Researcher: One residue stands out on this target: a phenylalanine in a loop, a large greasy ring among polar neighbours. The target is a PepSY-like beta-lactamase-inhibitor protein from Prolixibacteraceae, and the sequence may be one domain of it. The binder is an 85-residue minibinder. Here are both chains.

Target sequence: MKPKILIILTVILTIGSQCANGQEIFDTIRKYRVERIKKENPKSFDSEAKETINSGISELEKVFSIIKKKYKTDFTVIDSLFIISGYDLETGFSNGRIWDKKGNEFRFERKFELKNFKIENETLSVEKVTPKYLSRAEFPILQDFDPLIELIEKKDTSEIFKLQSENATLSGWSYNVSIITHYNGKYKIFEFPLSSFWIK

Starting binder: MDHKDVVVALIRQYKFELRSRNYSPGGKPLSPEVVERAEEILSSARKKLKKGDPDPESIEQELAPLSNNPKLEAIAGRLIERLGE

Modelled complex:
């Protein structure tokens, strides 16, 4: 094979592999969450748990797409990515905040309906955090997590859990923290739940 | 949103929270046996709610054993409250 043809084929295969990398972050998160439930709570791994995982992954896919298209930030290739996300199935909302160490921060909200025990009729908004945004109280519950941001970035789960265990309740809001690092085309995922955090 | 759908969704949410390694009321996680029994109770109530037209009193009776544990009493109360809405 002539060297120019090999170079062209290598570039084509590399481009195809790079397109697949964007999907790989979501596949990796899904596998991580499935494996965590199967290992820790095998009796809890049913069709509804699968639907909850898939809905959360679909939400992240849409959020990343909006952030890339509207704000020109590609979170699939960021070295360190932090996500706090949660949902309230009673009212049909989910929301979250997503940030990196380069000063990018976004907040998102999804509204949906439960119909025949399935999530339907979704709407999704994504907003970049700016000084004007921070002066508004549109996402007040996500601001309750502000004291945890540095602890999350440091993975100081011992201090986070200490703060939560002093005030733990069953809130009906379930929040999850995702810490995603990307190095040499590999994703490492560390996730832990947050119960309610009381600053009110 | 149908109140029955909301109660079924709450059951799903509580099962996830109960199985969370970080759910530690008062700094001590619930024992595996308590969690497993609570999940069985919630699953049984969920099955009844998904089949046709369940008697609310029957669902309340299914959930009643959760109240035997003070750390789980609020779950039963909230589910019964939302079931009556």

Modeller: That phenylalanine is the target's F117. Around it lie L89, L114 and L170, which are greasy, and E40, D46, E48 and E90, which are acidic. Bear in mind that every structure and every binding effect discussed here is computed; plausible as they may be, none has been measured.

Researcher: Start with helix 1 of the binder. What happens with D5M, A9R and F16L together?

Modeller: The triple mutant is predicted to bind more weakly, so the parent stays as it is. The contacts can't say why. The model finds no placement it trusts for the starting binder, nor for this mutant, so there is no dependable before and after. The set removes an acid, adds a positive charge and trims an aromatic ring, and nothing separates the three effects.

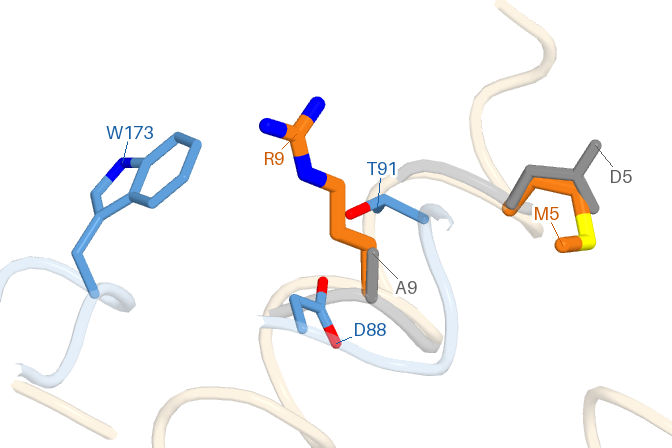
Close-up of A9R and D5M near the target's D88, T91 and W173, with the old binder laid onto the new pose; old side chains are gray, new ones orange and target residues blue. Only one of the repeated predictions is pictured each time, with dashes for its possible hydrogen bonds; some don't hold up in repeat predictions, and the text doesn't count them.

Researcher: Next, R12W and R19F on helix 1, with K50A on helix 2. That trades three positive charges for two aromatic rings and a small methyl group.

Modeller: Predicted binding is essentially unchanged, and the parent is kept. Again neither version has a trustworthy placement, so the contacts leave the result unexplained. Gains and losses could be cancelling, or none of the three may matter much in this background.

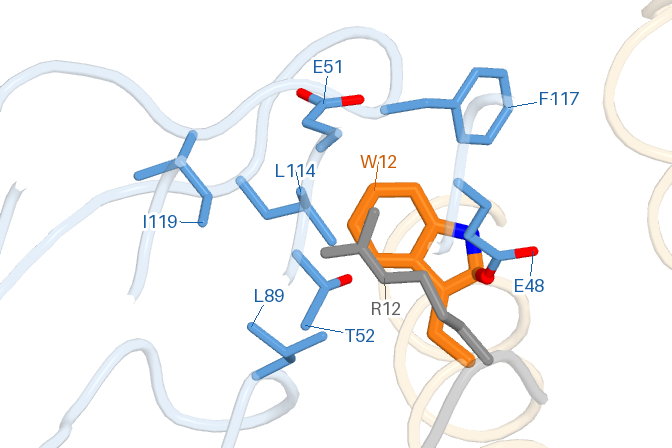
Close-up of R12W beside the target's E48, E51, T52, L89, L114, F117 and I119.

Researcher: And Q13Y on helix 1 with K50I on helix 2?

Modeller: This pair is computed to be unfavorable, and the parent stands. Both substitutions make the surface greasier, but with no reliable pose on either side, blaming that would be a guess. The pair also doesn't show which of the two does the harm.

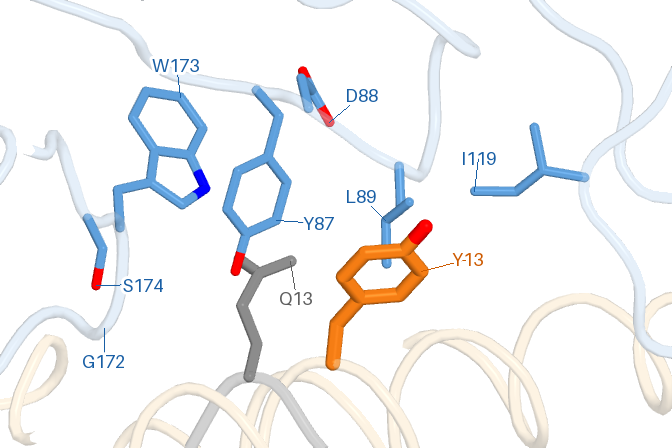
Close-up of Q13Y with the target's Y87, D88, L89, I119, G172, W173 and S174.

Researcher: What about two conservative changes, D5E and K50R? Each keeps its charge and alters the side chain's size or shape.

Modeller: The double mutant is predicted to be neutral, and the parent is retained. The preserved charges may be why so little changes, though no trusted contacts exist to confirm it.

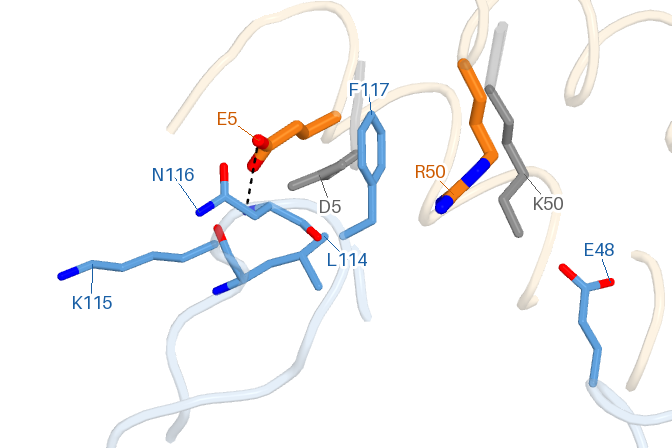
Close-up of D5E and K50R near the target's E48, L114, K115, N116 and F117.

Researcher: Now K4R, F16M and S20G, all on helix 1.

Modeller: This mutant is predicted to bind more tightly, and it becomes the new parent. It is also the first version with a placement the model trusts. In it, the binder's R4 lies against F117, M16 sits against A49 and T52 on a target helix, and G20 only grazes R36. A flexible, greasy methionine plausibly suits the small surface at A49 and T52. Still, the three substitutions arrive together and the old contacts are unknown, so none earns the credit alone.

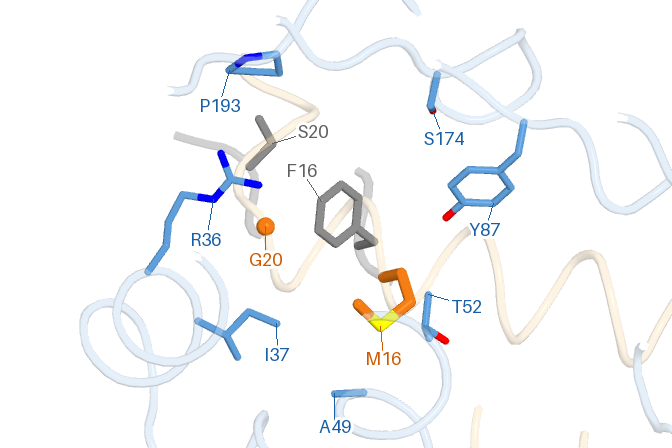
Close-up of F16M and S20G with the target's R36, I37, A49, T52, Y87, S174 and P193.

Researcher: From that parent, try G26N and L30R in the loop after helix 1, plus R82Q on helix 4.

Modeller: The combination is expected to reduce affinity severely, and the parent is kept. There, G26 shares a backbone-to-backbone hydrogen bond with the target's E166, L30 has no lasting contact, and R82 forms a salt bridge with E90. The mutant has no dependable pose. Glutamine carries no charge, so R82Q probably forfeits the salt bridge, but the share of the damage owed to each change is unknown.

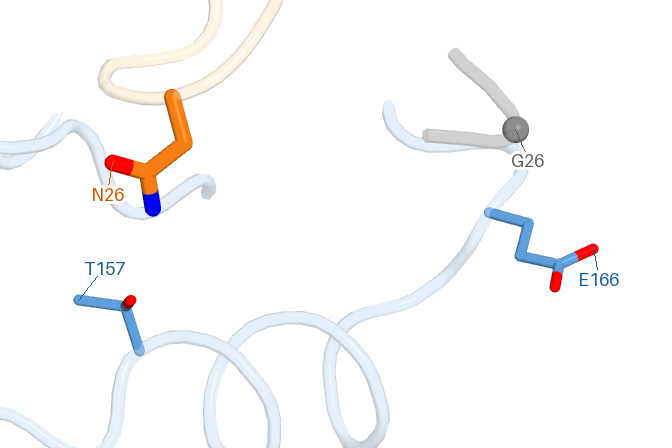
Close-up of G26N near the target's T157 and E166, with the mutant laid onto the parent's pose.

Researcher: M1P and Y23F, then: one at the very start of the chain, the other in the loop after helix 1.

Modeller: Predicted binding is about the same, so the parent stays. M1 rests on the target's L114, while P1 merely brushes it. Y23 covers A168, T169 and L170; F23 shifts to P193 instead. Contacts from R21 to E40 and from N22 to P193 disappear as well. Position 23 keeps an aromatic ring, which may help explain why these shifts cost so little.

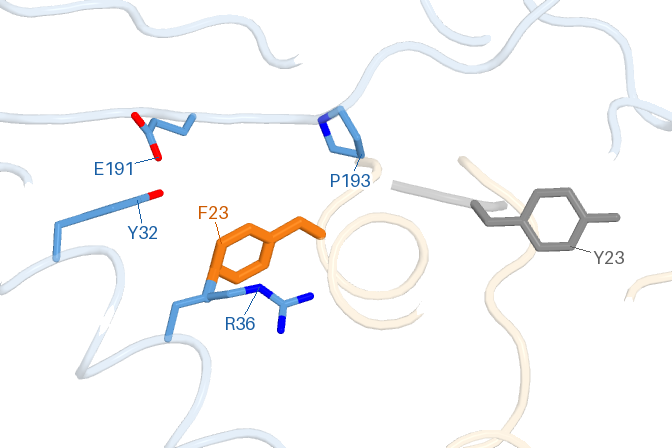
Close-up of Y23F with the target's Y32, R36, E191 and P193, the old binder laid onto the new pose.

Researcher: Return to helix 1 with D5E, R12I and R19L. Two of those swap arginines for greasy side chains.

Modeller: The triple mutant is computed to be favorable and becomes the parent. E5 stays against F117, and its side chain now hydrogen-bonds to the backbone of N116 rather than F117. R12 gives up a salt bridge with E51 and a hydrogen bond to T52, yet I12 still lies against E48 and L89. R19 loses its salt bridge with D46, while L19 settles on I37, N41 and S44. Greasy contact with L89 and I37 may repay the lost polar links, but the result belongs to the set.

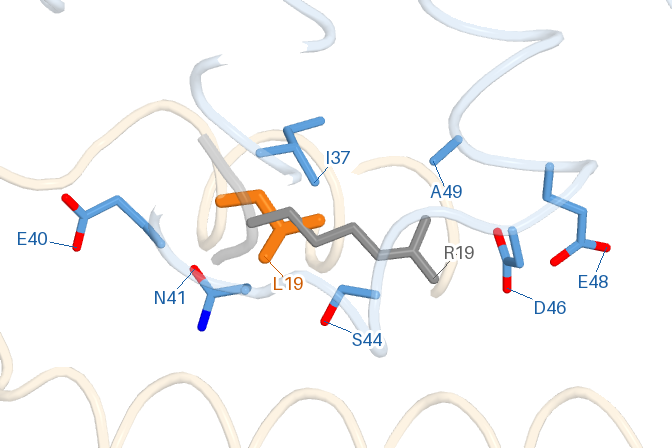
Close-up of R19L surrounded by the target's I37, E40, N41, S44, D46, E48 and A49.

Researcher: What if position 5 goes back, as E5D, alongside V8I and K15L?

Modeller: That is predicted to be strongly deleterious, and the parent is unchanged. In the parent, E5 and V8 both touch F117, and K15 forms a salt bridge with D46. The mutant has no reliable pose. An aspartate at position 5 already reached the F117 loop in an earlier parent, so E5D alone looks an unlikely culprit. Leucine can't form K15's salt bridge, which makes K15L a reasonable suspect, though not a proven one.

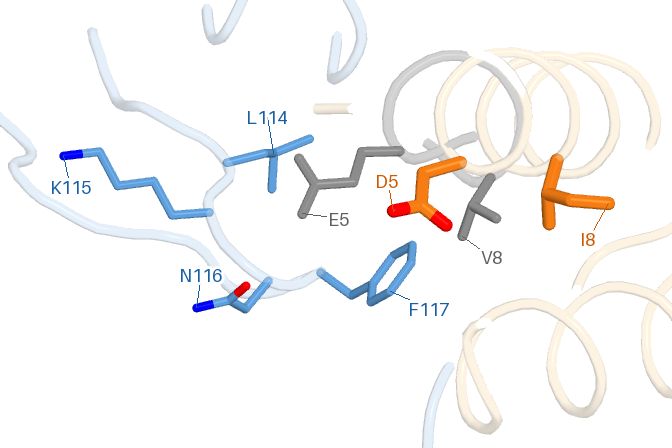
Close-up of E5D and V8I at the target's L114, K115, N116 and F117, with the mutant laid onto the parent's pose.

Researcher: Consider L19E on helix 1, R21D in the loop and E39P on helix 2.

Modeller: This mutant is expected to bind far more weakly, and the parent is kept. L19 sits on I37, N41 and S44; R21 lies against L170 and P193; E39 hydrogen-bonds to S44 despite having the like-charged D46 nearby. All of that loses its trusted placement. New negative charges at 19 and 21 probably sit badly on such an acidic target, but proline within a helix is a risk too, and the trial can't divide the blame.

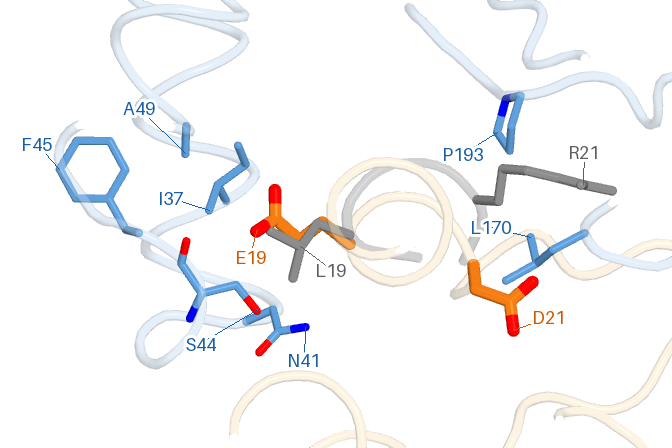
Close-up of L19E and R21D with the target's I37, N41, S44, F45, A49, L170 and P193.

Researcher: Position 39 again, this time as E39V, together with N22K in the loop.

Modeller: Affinity is expected to be enhanced, and this pair becomes the parent. V39 gives up the hydrogen bond but still rests on S44, and the awkward closeness of E39 to D46 is gone. Relief from that repulsion is a plausible reason. K22, like N22, only skims E40. Elsewhere, Y23 gains contact with F161 and the backbone of P32 hydrogen-bonds to N41. The two substitutions aren't tested apart.

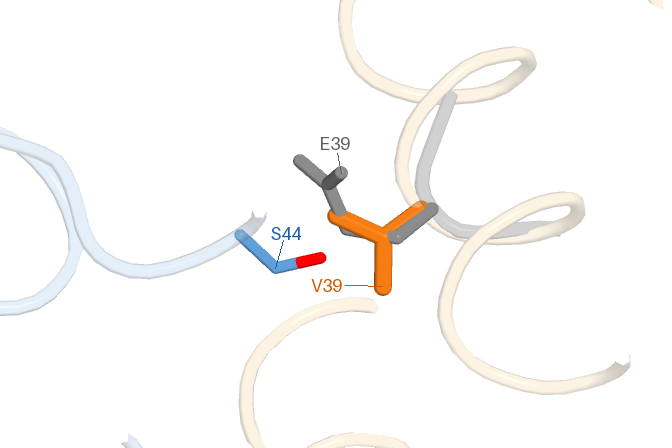
Close-up of E39V against the target's S44.

Researcher: Now a single substitution on helix 2: E36D, the same charge on a shorter side chain.

Modeller: It is predicted to be beneficial and is carried forward. E36 lies against K43. D36 leaves that lysine and hydrogen-bonds to N41 and S44 instead, also resting on N41. The shorter acid seems to fit these polar partners better. Because nothing else changes, the predicted gain belongs to this substitution.

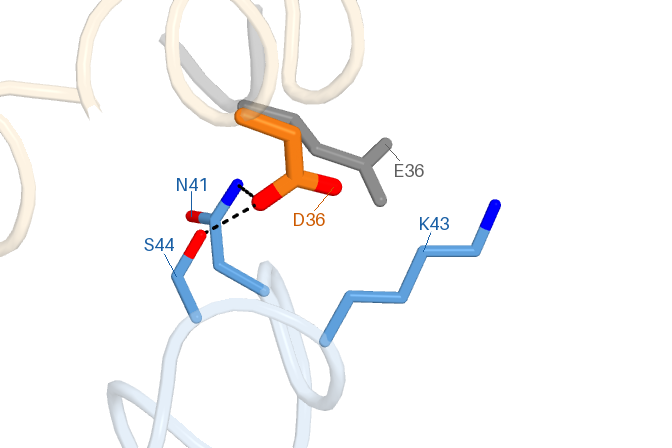
Close-up of E36D with the target's N41, K43 and S44.

Researcher: Also on helix 2, P32S replaces a proline with a small polar residue.

Modeller: The mutant is computed to be neutral, so P32 stays. The backbone at 32 keeps its hydrogen bond to N41, and the serine side chain adds one to the backbone of E40. P25 also gains contact with A168. An extra hydrogen bond needn't improve binding; giving up water to form it may offset the benefit.

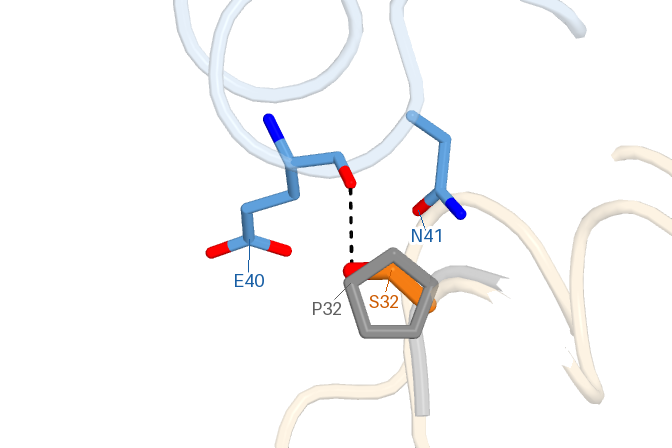
Close-up of P32S beside the target's E40 and N41.

Researcher: Does P32S behave differently alongside E17Q on helix 1 and A74G on helix 4?

Modeller: Predicted binding is again unchanged, and the parent remains. E17 hydrogen-bonds to S174; Q17 keeps touching S174 but hydrogen-bonds to the backbone of G172. S32 makes the same two hydrogen bonds as before, and G74 just grazes S171. Glutamine is still polar, so one hydrogen bond may simply stand in for another.

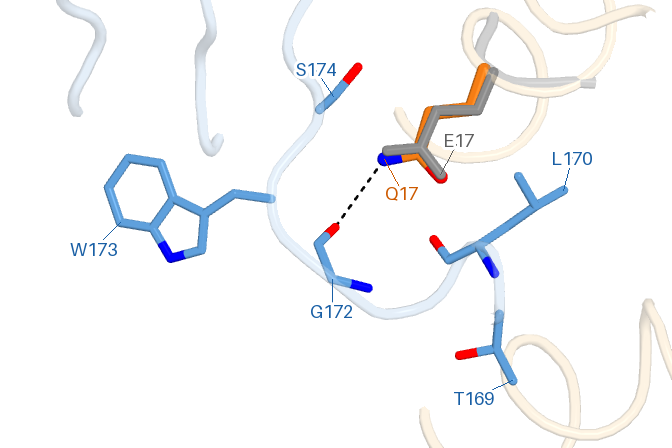
Close-up of E17Q with the target's T169, L170, G172, W173 and S174.

Researcher: Take E17Q with G20T on helix 1 and S43N on helix 2.

Modeller: This mutant is predicted to bind more tightly and becomes the parent. The direct contacts don't clearly explain it. Q17 only skims L170 through G172 and S174, T20 brushes R36 and I37 where G20 brushed P193, and N43 lightly meets D46 and E48. Nearby, R21 gains a hydrogen bond to N41, and the backbone of K22 gains one to S195. Those may contribute, but no single substitution can be credited.

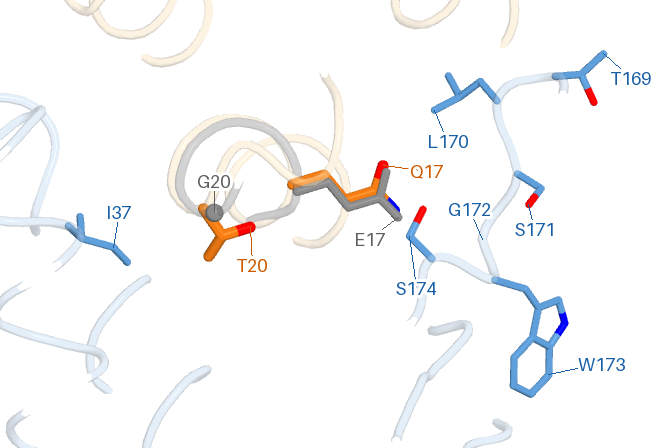
Close-up of E17Q and G20T near the target's I37, T169, L170, S171, G172, W173 and S174.

Researcher: Which design is best overall, and how does it compare with the start?

Modeller: The best is this last parent, predicted to bind far better than the starting binder, with a confidently modelled interface.

Final binder: MDHREVVVALIIQYKMQLLTRKYSPGGKPLSPEVVDRAVEILNSARKKLKKGDPDPESIEQELAPLSNNPKLEAIAGRLIERLGE

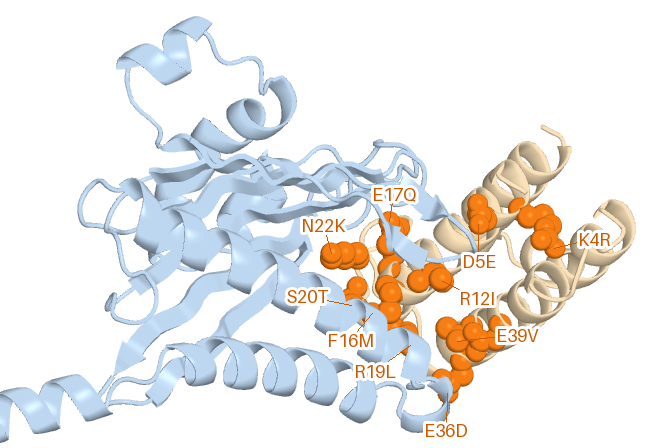
The whole final complex, with the target pale blue, the binder pale orange and the side chains that differ from the start shown as orange spheres.

Researcher: So what does this target want from a binder?

Modeller: The predictions favor a helix 1 that is greasy where it meets greasy surface and charged only where a partner waits. Around F117, they favor an acid at position 5, whose side chain can hydrogen-bond to the loop's backbone, with a compact V8 beside it. Aspartate and glutamate both manage this; methionine appears only in a weaker combination.

Along the same helix, I12 meets L89, M16 meets A49 and T52, and L19 meets I37 and N41. These arrived in favorable sets, so their individual worth is uncertain. The target's acids call for positive charge: K15 faces D46 and E48, R46 faces E48, and R78 and R82 face E90. Combinations that removed K15 or R82 fared far worse, though neither loss was tested alone.

On helix 2, D36 has the clearest support, pairing with N41 and S44. V39 seems a better neighbour for S44 and D46 than glutamate, with the caveat that N22K came with it. Near L170, an aromatic at 23 looks useful, and tyrosine and phenylalanine appear interchangeable. Position 32 tolerates proline or serine.

What to avoid, on these predictions, is added negative charge at 19 and 21, proline at 39, and the assumption that every new hydrogen bond helps. The first two warnings come from one combined mutant, so they deserve caution.